The target is a DUF6966 domain-containing protein from Actinomycetes.

Target sequence: MTDPDFDARLARLINSLDETVNLLLNHGESHWFKWATSCRAALHNNDAAAFDRALGAFGGMGTFNDLWILRVNGHAVEPDQESTVNERLTELRSLIWDDAMALRHELRASS

Starting nanobody, numbered sequentially along the chain: QVQLVESGGGSVQAGGSLRLSCAASGYLFRIKHFGWFRQAPGKEREGVAALAKKDGSTYYADSVKGRFTVSLDNAKNTVYLQMNSLKPEDTALYYCAASTRKTDLNILEEEYSYWGQGTQVTVSA

Folding the sequences together gives this model.
Amino acid sequence: MTDPDFDARLARLINSLDETVNLLLNHGESHWFKWATSCRAALHNNDAAAFDRALGAFGGMGTFNDLWILRVNGHAVEPDQESTVNERLTELRSLIWDDAMALRHELRASS
Amino acid sequence: QVQLVESGGGSVQAGGSLRLSCAASGYLFRIKHFGWFRQAPGKEREGVAALAKKDGSTYYADSVKGRFTVSLDNAKNTVYLQMNSLKPEDTALYYCAASTRKTDLNILEEEYSYWGQGTQVTVSA
């Protein structure tokens, strides 16, 4: 991975996390909001554990990968907005996973 | 993005000392080496000193060995160049640079990806 490619992926990861933080805050999802802000803070502190923390949220039941923003789950969302919000959340999950995986792989390969 | 900002340049008489600083900011995950380079008027930019971030090992150009010392404060992400026994031929614009290459420590300009804007050092006779 070139230096510009790494920098571009990192910028996209940060932007995806920023949008995720705002989405989760706006819809009242406090648990995963705390996770997203923690990942962002670790990146800003040059802590490479940030990539493991981000990826560690993807798994089976009860993980970020299993999150749905729904009024019945106590989220601040109107029923007619649930589909749009969760479509965007799904896109953000994919971006975060892809970029965190690629960046962690590159850092491990170049160490 | 990585940003490098040099400071500490100035004018001194021959035999004097100066300490240059280079504050590194941004996302430093890939940085392996820091280097100091200089460019005198009408000359090509040349390597001066380098330091490996991992273990603190150093490399110096022959023209500065024993007079210049490069060091790193990891807590501040700041690289220093202590310049002693300065000569008029040390007069130059001094640049801080950073490398992401895993290669052996060096002062080859083409191995460095990030550059500061430089700080002027002037040594009068």

All structures and binding effects here are computed rather than measured, and may be mistaken.

Should the nanobody mutation K102->R go into the affinity-maturation round? It is optional; predicted binding is about the same, so the starting design remains the running best. In CDR3, lysine rests against target S110 and hydrogen-bonds to the backbone of S111. Arginine keeps the S110 contact and bonds to the target's A109 backbone instead, apparently an even trade between two long, positive side chains.

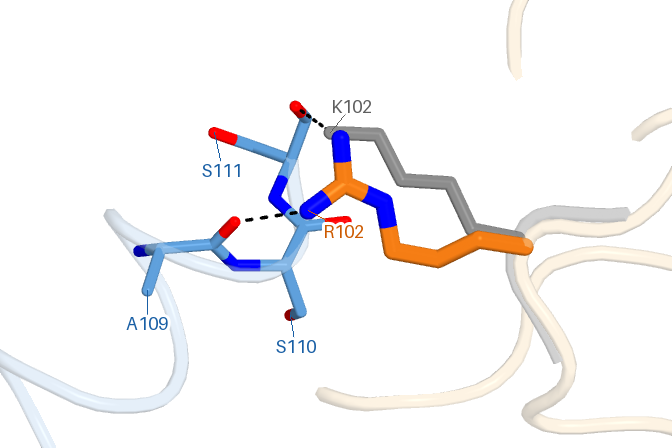
K102->R beside target A109, S110 and S111, with the old side chain gray, the new one orange and target residues blue. Dashes in these pictures mark polar contacts in a single prediction; the text follows the consensus of the predictions, so the two can differ.

Do F29->I and K32->R together sacrifice binding strength? Yes, predicted strength falls, and the pair is dropped. In CDR1, F29 nestles among target L10, L43, N46, D47, A48, F51 and L107, while K32 bonds to the backbone of target S110. The mutant cannot be placed reliably on the target. Losing the aromatic ring is a plausible cause, but this mutant does not separate the two mutations.

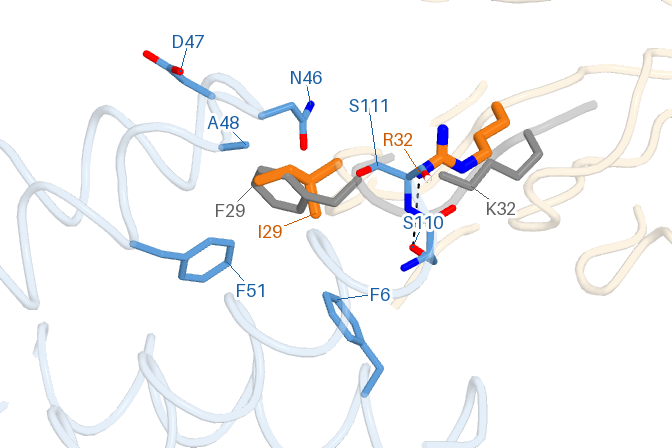
F29->I and K32->R, with target F6, N46, F51 and S110 among the residues drawn.

Relative to the running best, is the mutant with F29->L and K32->R a tighter or a looser binder? Looser, by prediction, so it is set aside. Leucine is hydrophobic but lacks the broad, flat face of phenylalanine, which may matter in this largely nonpolar pocket. No dependable bound structure emerges, so the new contacts are unknown.

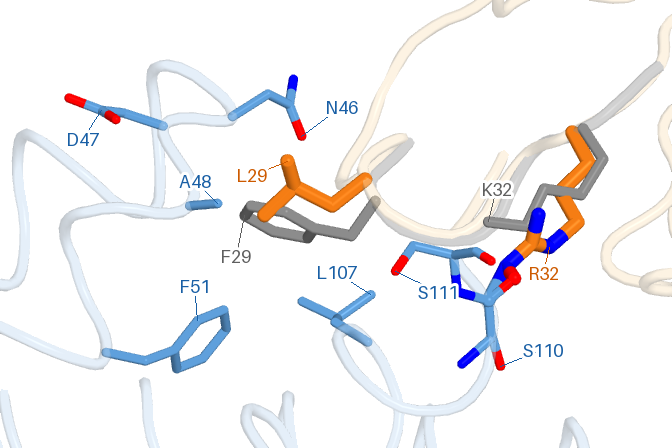
F29->L and K32->R near target N46, F51, L107 and S110.

Does S113->K leave binding intact? Yes, modelled binding is essentially untouched, and the running best keeps serine. This CDR3 residue exchanges a hydrogen bond to target D3 for packing and a salt bridge with it. Meanwhile, nanobody R30, T100 and Y114 each lose a contact, with target T2, D3 and D7 respectively, which may cancel the gain.

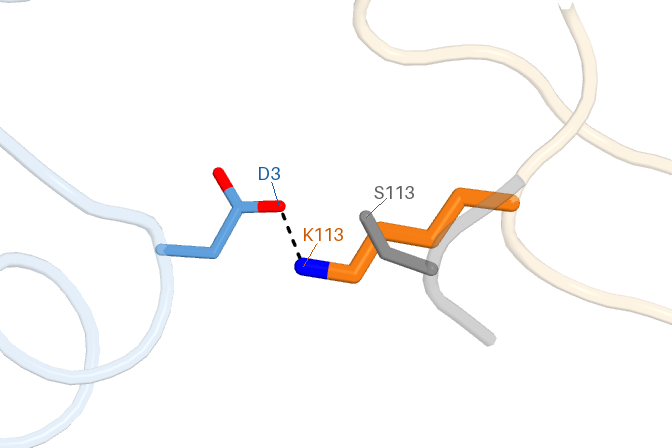
S113->K next to target D3.

How does the F29->P mutant stack up against the running best on binding? It is predicted to fall behind, and is not kept. Proline removes the ring that lies against target L10, L43 and F51, and it also constrains the CDR1 backbone. Either could explain why the mutant finds no convincing position on the target.

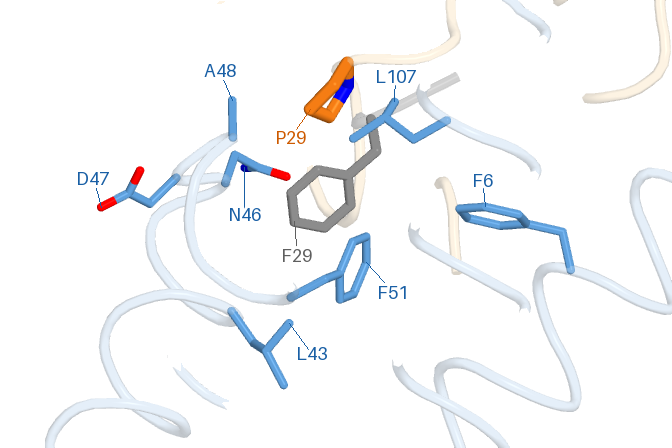
F29->P amid target F6, L43, F51 and L107.

Should K32->R and T100->S go into the affinity-maturation round? Yes; they are predicted to boost binding greatly, and this mutant becomes the running best. In CDR1, R32 gives up lysine's hydrogen bond to target S110 and only grazes the target's C-terminal end. In CDR3, S100 keeps threonine's hydrogen bond to target D3 but not its packing.

Nearby, nanobody R30 lets go of target M1, T2 and E106 and forms a salt bridge with D7. Nanobody K102 now pairs with target E106, and F29 adds contact with target F6. The rearranged charge pairs may explain the gain, though neither mutation can be credited alone.

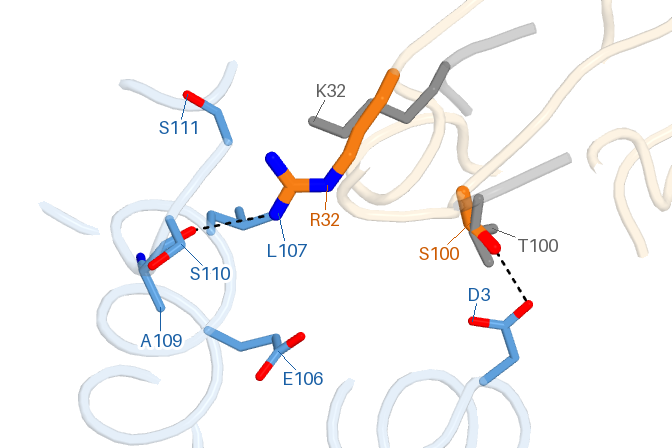
K32->R and T100->S with target D3, E106, L107 and S110.

Does combining F29->Y with K102->M cost binding strength? Yes, computed strength drops, and neither is carried forward. Tyrosine keeps most of the pocket contacts, losing target A48 but adding a hydrogen bond to the L43 backbone. Uncharged methionine leans on target S110 in place of the E106 salt bridge, which nanobody R30 takes over while leaving D7. The extra hydroxyl, the missing charge or both could be responsible.

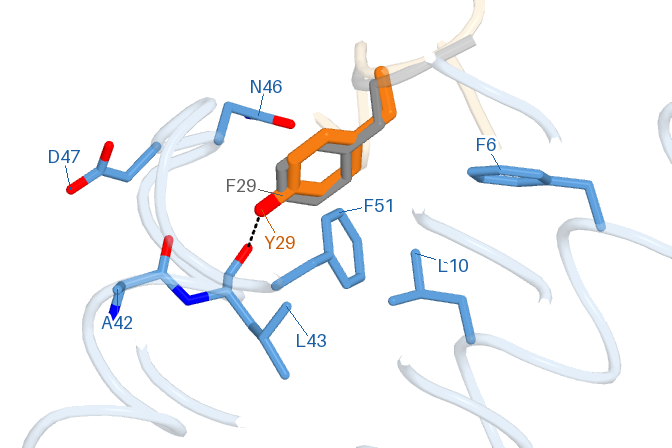
F29->Y surrounded by target F6, L10, L43, N46 and F51.

Made on the current running best, does K102->R give a tighter or a looser binder? Neither; expected affinity roughly matches, and lysine stays. Arginine preserves the salt bridge with target E106 and adds contact with S110, suggesting that either positive side chain serves here.

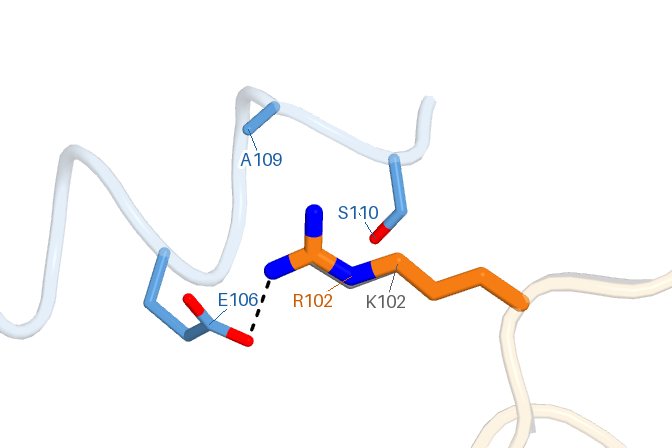
K102->R beside target E106, A109 and S110.

Does S113->K leave binding intact now that R32 and S100 are present? No, it severely impairs predicted binding and is rejected. Neither serine nor lysine holds a steady target contact here. However, nanobody R30 switches from target D7 to E106, and nanobody Y114 loses its hydrogen bond to target D3. The harm appears indirect, and shows how a mutation tolerated in one background can be costly in another.

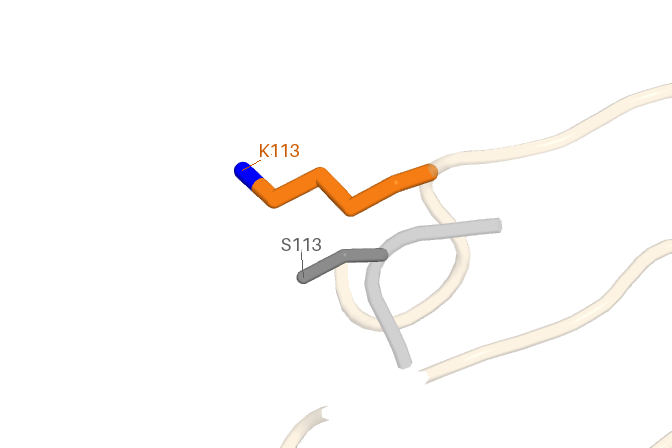
S113->K, with no target residue near enough to draw.

How does F29->I alone compare with the running best on binding? Far behind it in the prediction, so phenylalanine stays. The ring's contacts, from target F6 and L10 to F51 and L107, give way to a complex too uncertain to interpret. Hydrophobicity alone seems insufficient, perhaps because a shorter, branched side chain cannot fill the same space.

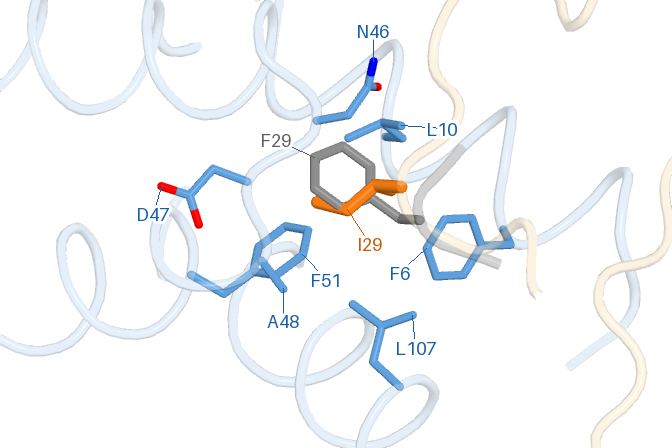
F29->I among target F6, L10, F51 and L107.

Does K102->F belong in the affinity-maturation round? No; it is expected to undermine binding badly. Phenylalanine lies against target S110 and S111 but cannot replace the salt bridge to E106. The links from nanobody R30 to target D7 and from nanobody Y114 to target D3 also vanish. Packing against the target's tail seems a poor substitute for pairing charges.

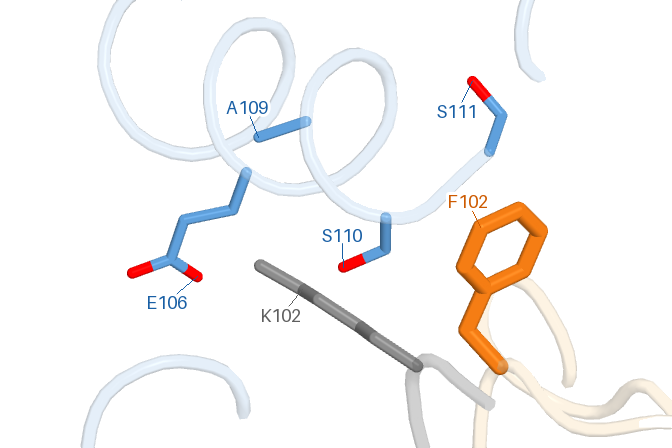
K102->F near target E106, A109, S110 and S111.

Does K102->T sacrifice binding strength? Yes, a great deal is predicted to be lost, and lysine is retained. Short, neutral threonine merely brushes target S110 and forms no salt bridge with E106. No other contacts change, which strengthens the inference that this charge pair matters.

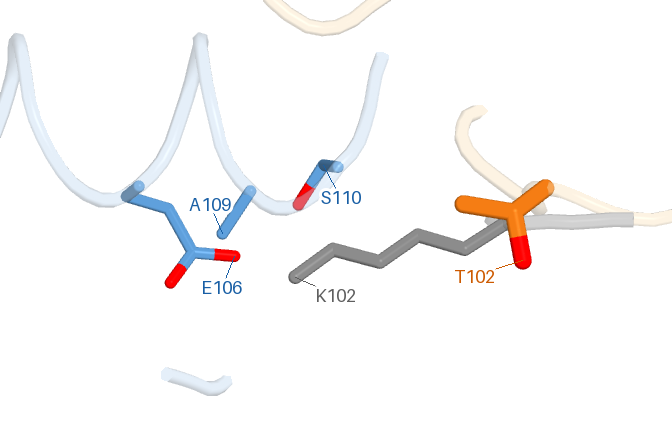
K102->T near target E106, A109 and S110.

Is the mutant with Y27->F and R30->S a tighter or a looser binder than the running best? Much looser, as modelled, and both CDR1 mutations are discarded. F27 still sits against target L10, I14, L43 and H44, but lacks the hydroxyl that bonds to H44. S30 still touches target F6 but loses arginine's salt bridges to D3 and D7, while nanobody Y114 shifts from D3 to D7. The lost polar contacts probably matter, though each mutation's share is unknown.

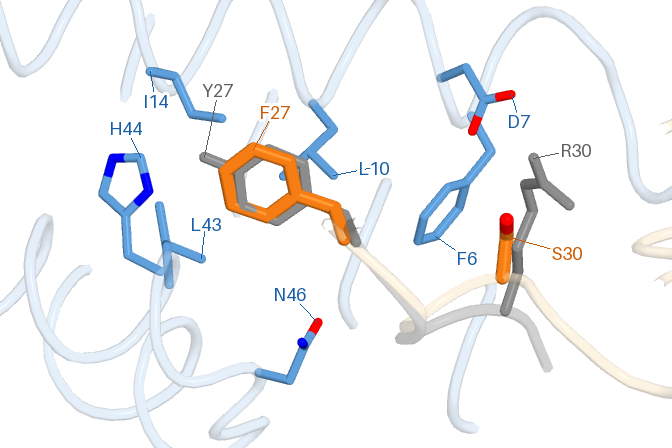
Y27->F and R30->S with target F6, D7, L10, I14, L43 and H44.

Does Y114->K leave binding intact? No, it impairs computed binding and is not adopted. Tyrosine in this CDR3 position hydrogen-bonds to target D3, whereas lysine finds no lasting partner despite its complementary charge. Nanobody R30 again moves from target D7 to E106, and nanobody K102 loses its bridge to E106, so disturbed charge pairing may be the cause.

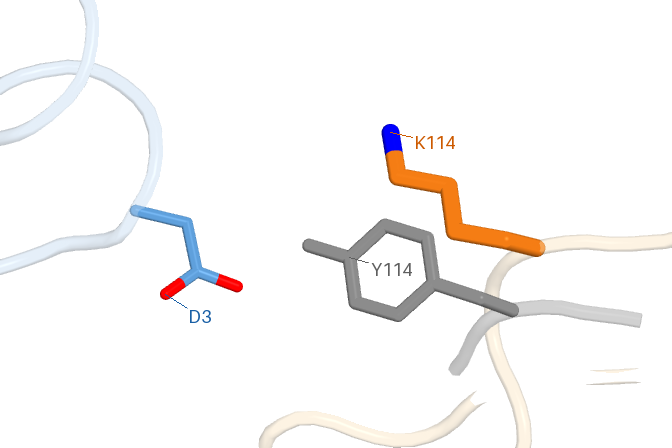
Y114->K beside target D3.

Where does F29->L alone stand against the running best on binding? Far behind it, by prediction, and it is dropped. Leucine still meets target N46, A48 and F51 but loses F6, L10, L43, D47 and L107. It appears to fill only part of the pocket that phenylalanine spans.

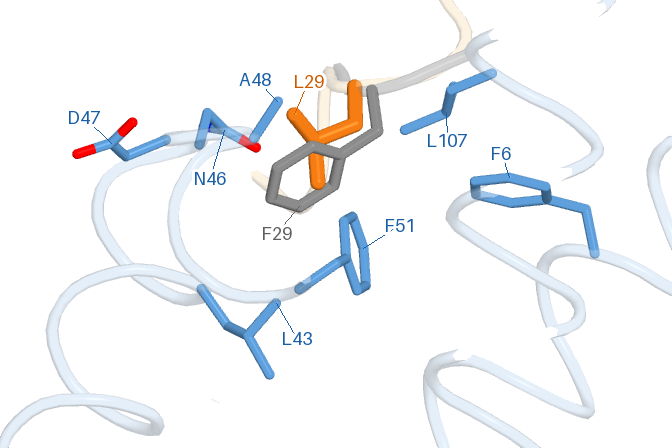
F29->L amid target F6, L43, N46, A48, F51 and L107.

Should Y114->E go into the affinity-maturation round? Yes; predicted binding improves, and this mutant becomes the running best. Glutamate gives up tyrosine's hydrogen bond to target D3 and puts a negative charge near that aspartate, which is normally unfavorable. Nanobody S113 gains a hydrogen bond to D3 as S100 loses one, and K102 adds contact with target S111. These small shifts do not clearly explain the improvement.

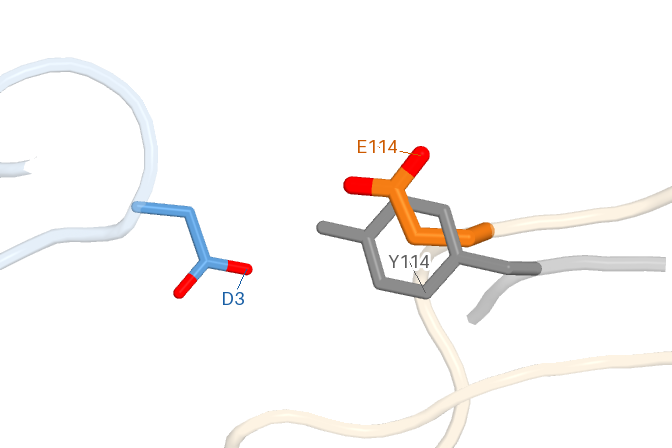
Y114->E beside target D3.

Does E114->H give up binding strength? Yes, modelled strength falls sharply, so glutamate stays. Histidine removes the like charge near target D3 but makes no steady contact itself. The hydrogen bond to D3 passes from nanobody S113 back to S100, nanobody R32 moves from the backbone of target A109 to that of S110, and K102 leaves target S111. Again, the contacts do not account for the size of the effect.

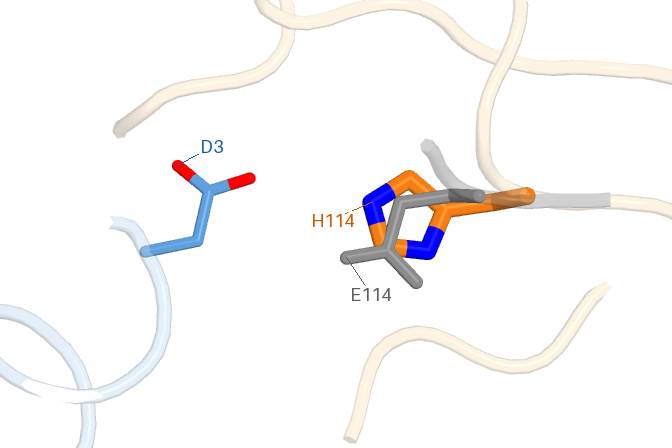
E114->H beside target D3.

Do Y27->K and F29->A together make a tighter or a looser binder than the running best? A far looser one is predicted, and the pair is rejected. The two CDR1 rings cover a hydrophobic patch that includes target L10, I14, L43 and F51. A charged chain and a lone methyl group probably cannot do the same, and the mutant has no trustworthy bound arrangement.

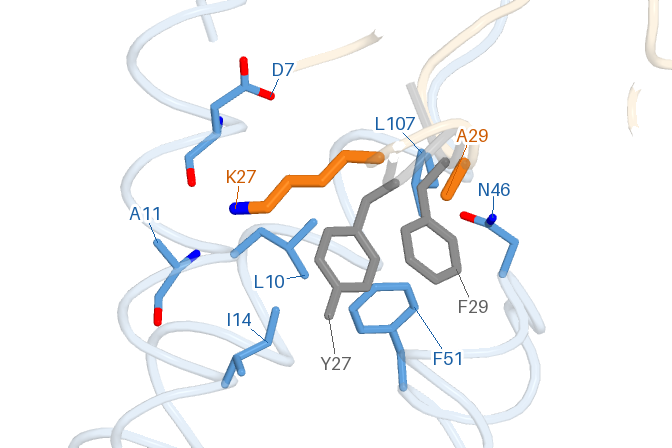
Y27->K and F29->A laid onto the earlier design's pose, near target D7, L10, I14, F51 and L107.

Which design comes out best overall? The one carrying K32->R, T100->S and Y114->E, which has a confidently modelled interface and is predicted to bind far better than the starting nanobody.

Final sequence: QVQLVESGGGSVQAGGSLRLSCAASGYLFRIRHFGWFRQAPGKEREGVAALAKKDGSTYYADSVKGRFTVSLDNAKNTVYLQMNSLKPEDTALYYCAASSRKTDLNILEEEYSEWGQGTQVTVSA

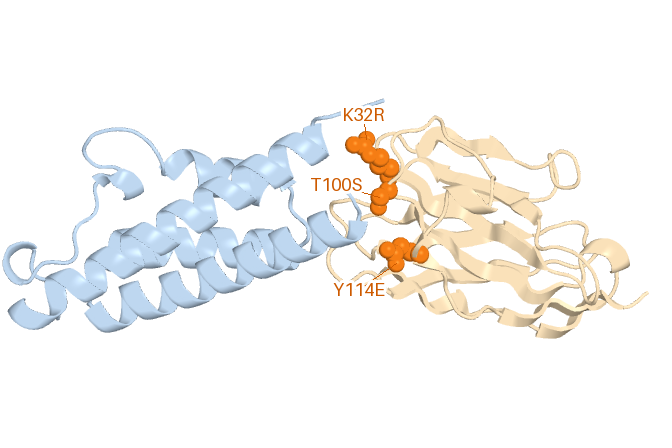
The whole final complex, with the target pale blue, the nanobody pale orange and the side chains changed by K32->R, T100->S and Y114->E as orange spheres.

What does this target want from a binder? The predictions favor an aromatic anchor in CDR1, with nanobody F29 in the pocket lined by target F6, L10, L43, F51 and L107. Beside it, nanobody Y27 covers target L10, I14 and L43, and the backbone of nanobody G26 and L28 hydrogen-bonds to target N46. Around this core they favor long, positive side chains: arginine at nanobody position 30 for target D3 and D7, and lysine or arginine at 102 for target E106. They also favor nanobody R32 and S100 as a pair, and glutamate at 114 for reasons the contacts leave open.

The predictions argue against nonaromatic residues at nanobody position 29, neutral ones at 102, and lysine or histidine at 114, as well as Y27->F combined with R30->S. Lysine at 113 is also disfavored once R32 and S100 are present. Adding positive charge near target D3 brings no predicted gain in these mutants, so preserving the existing salt bridges looks like the safer course.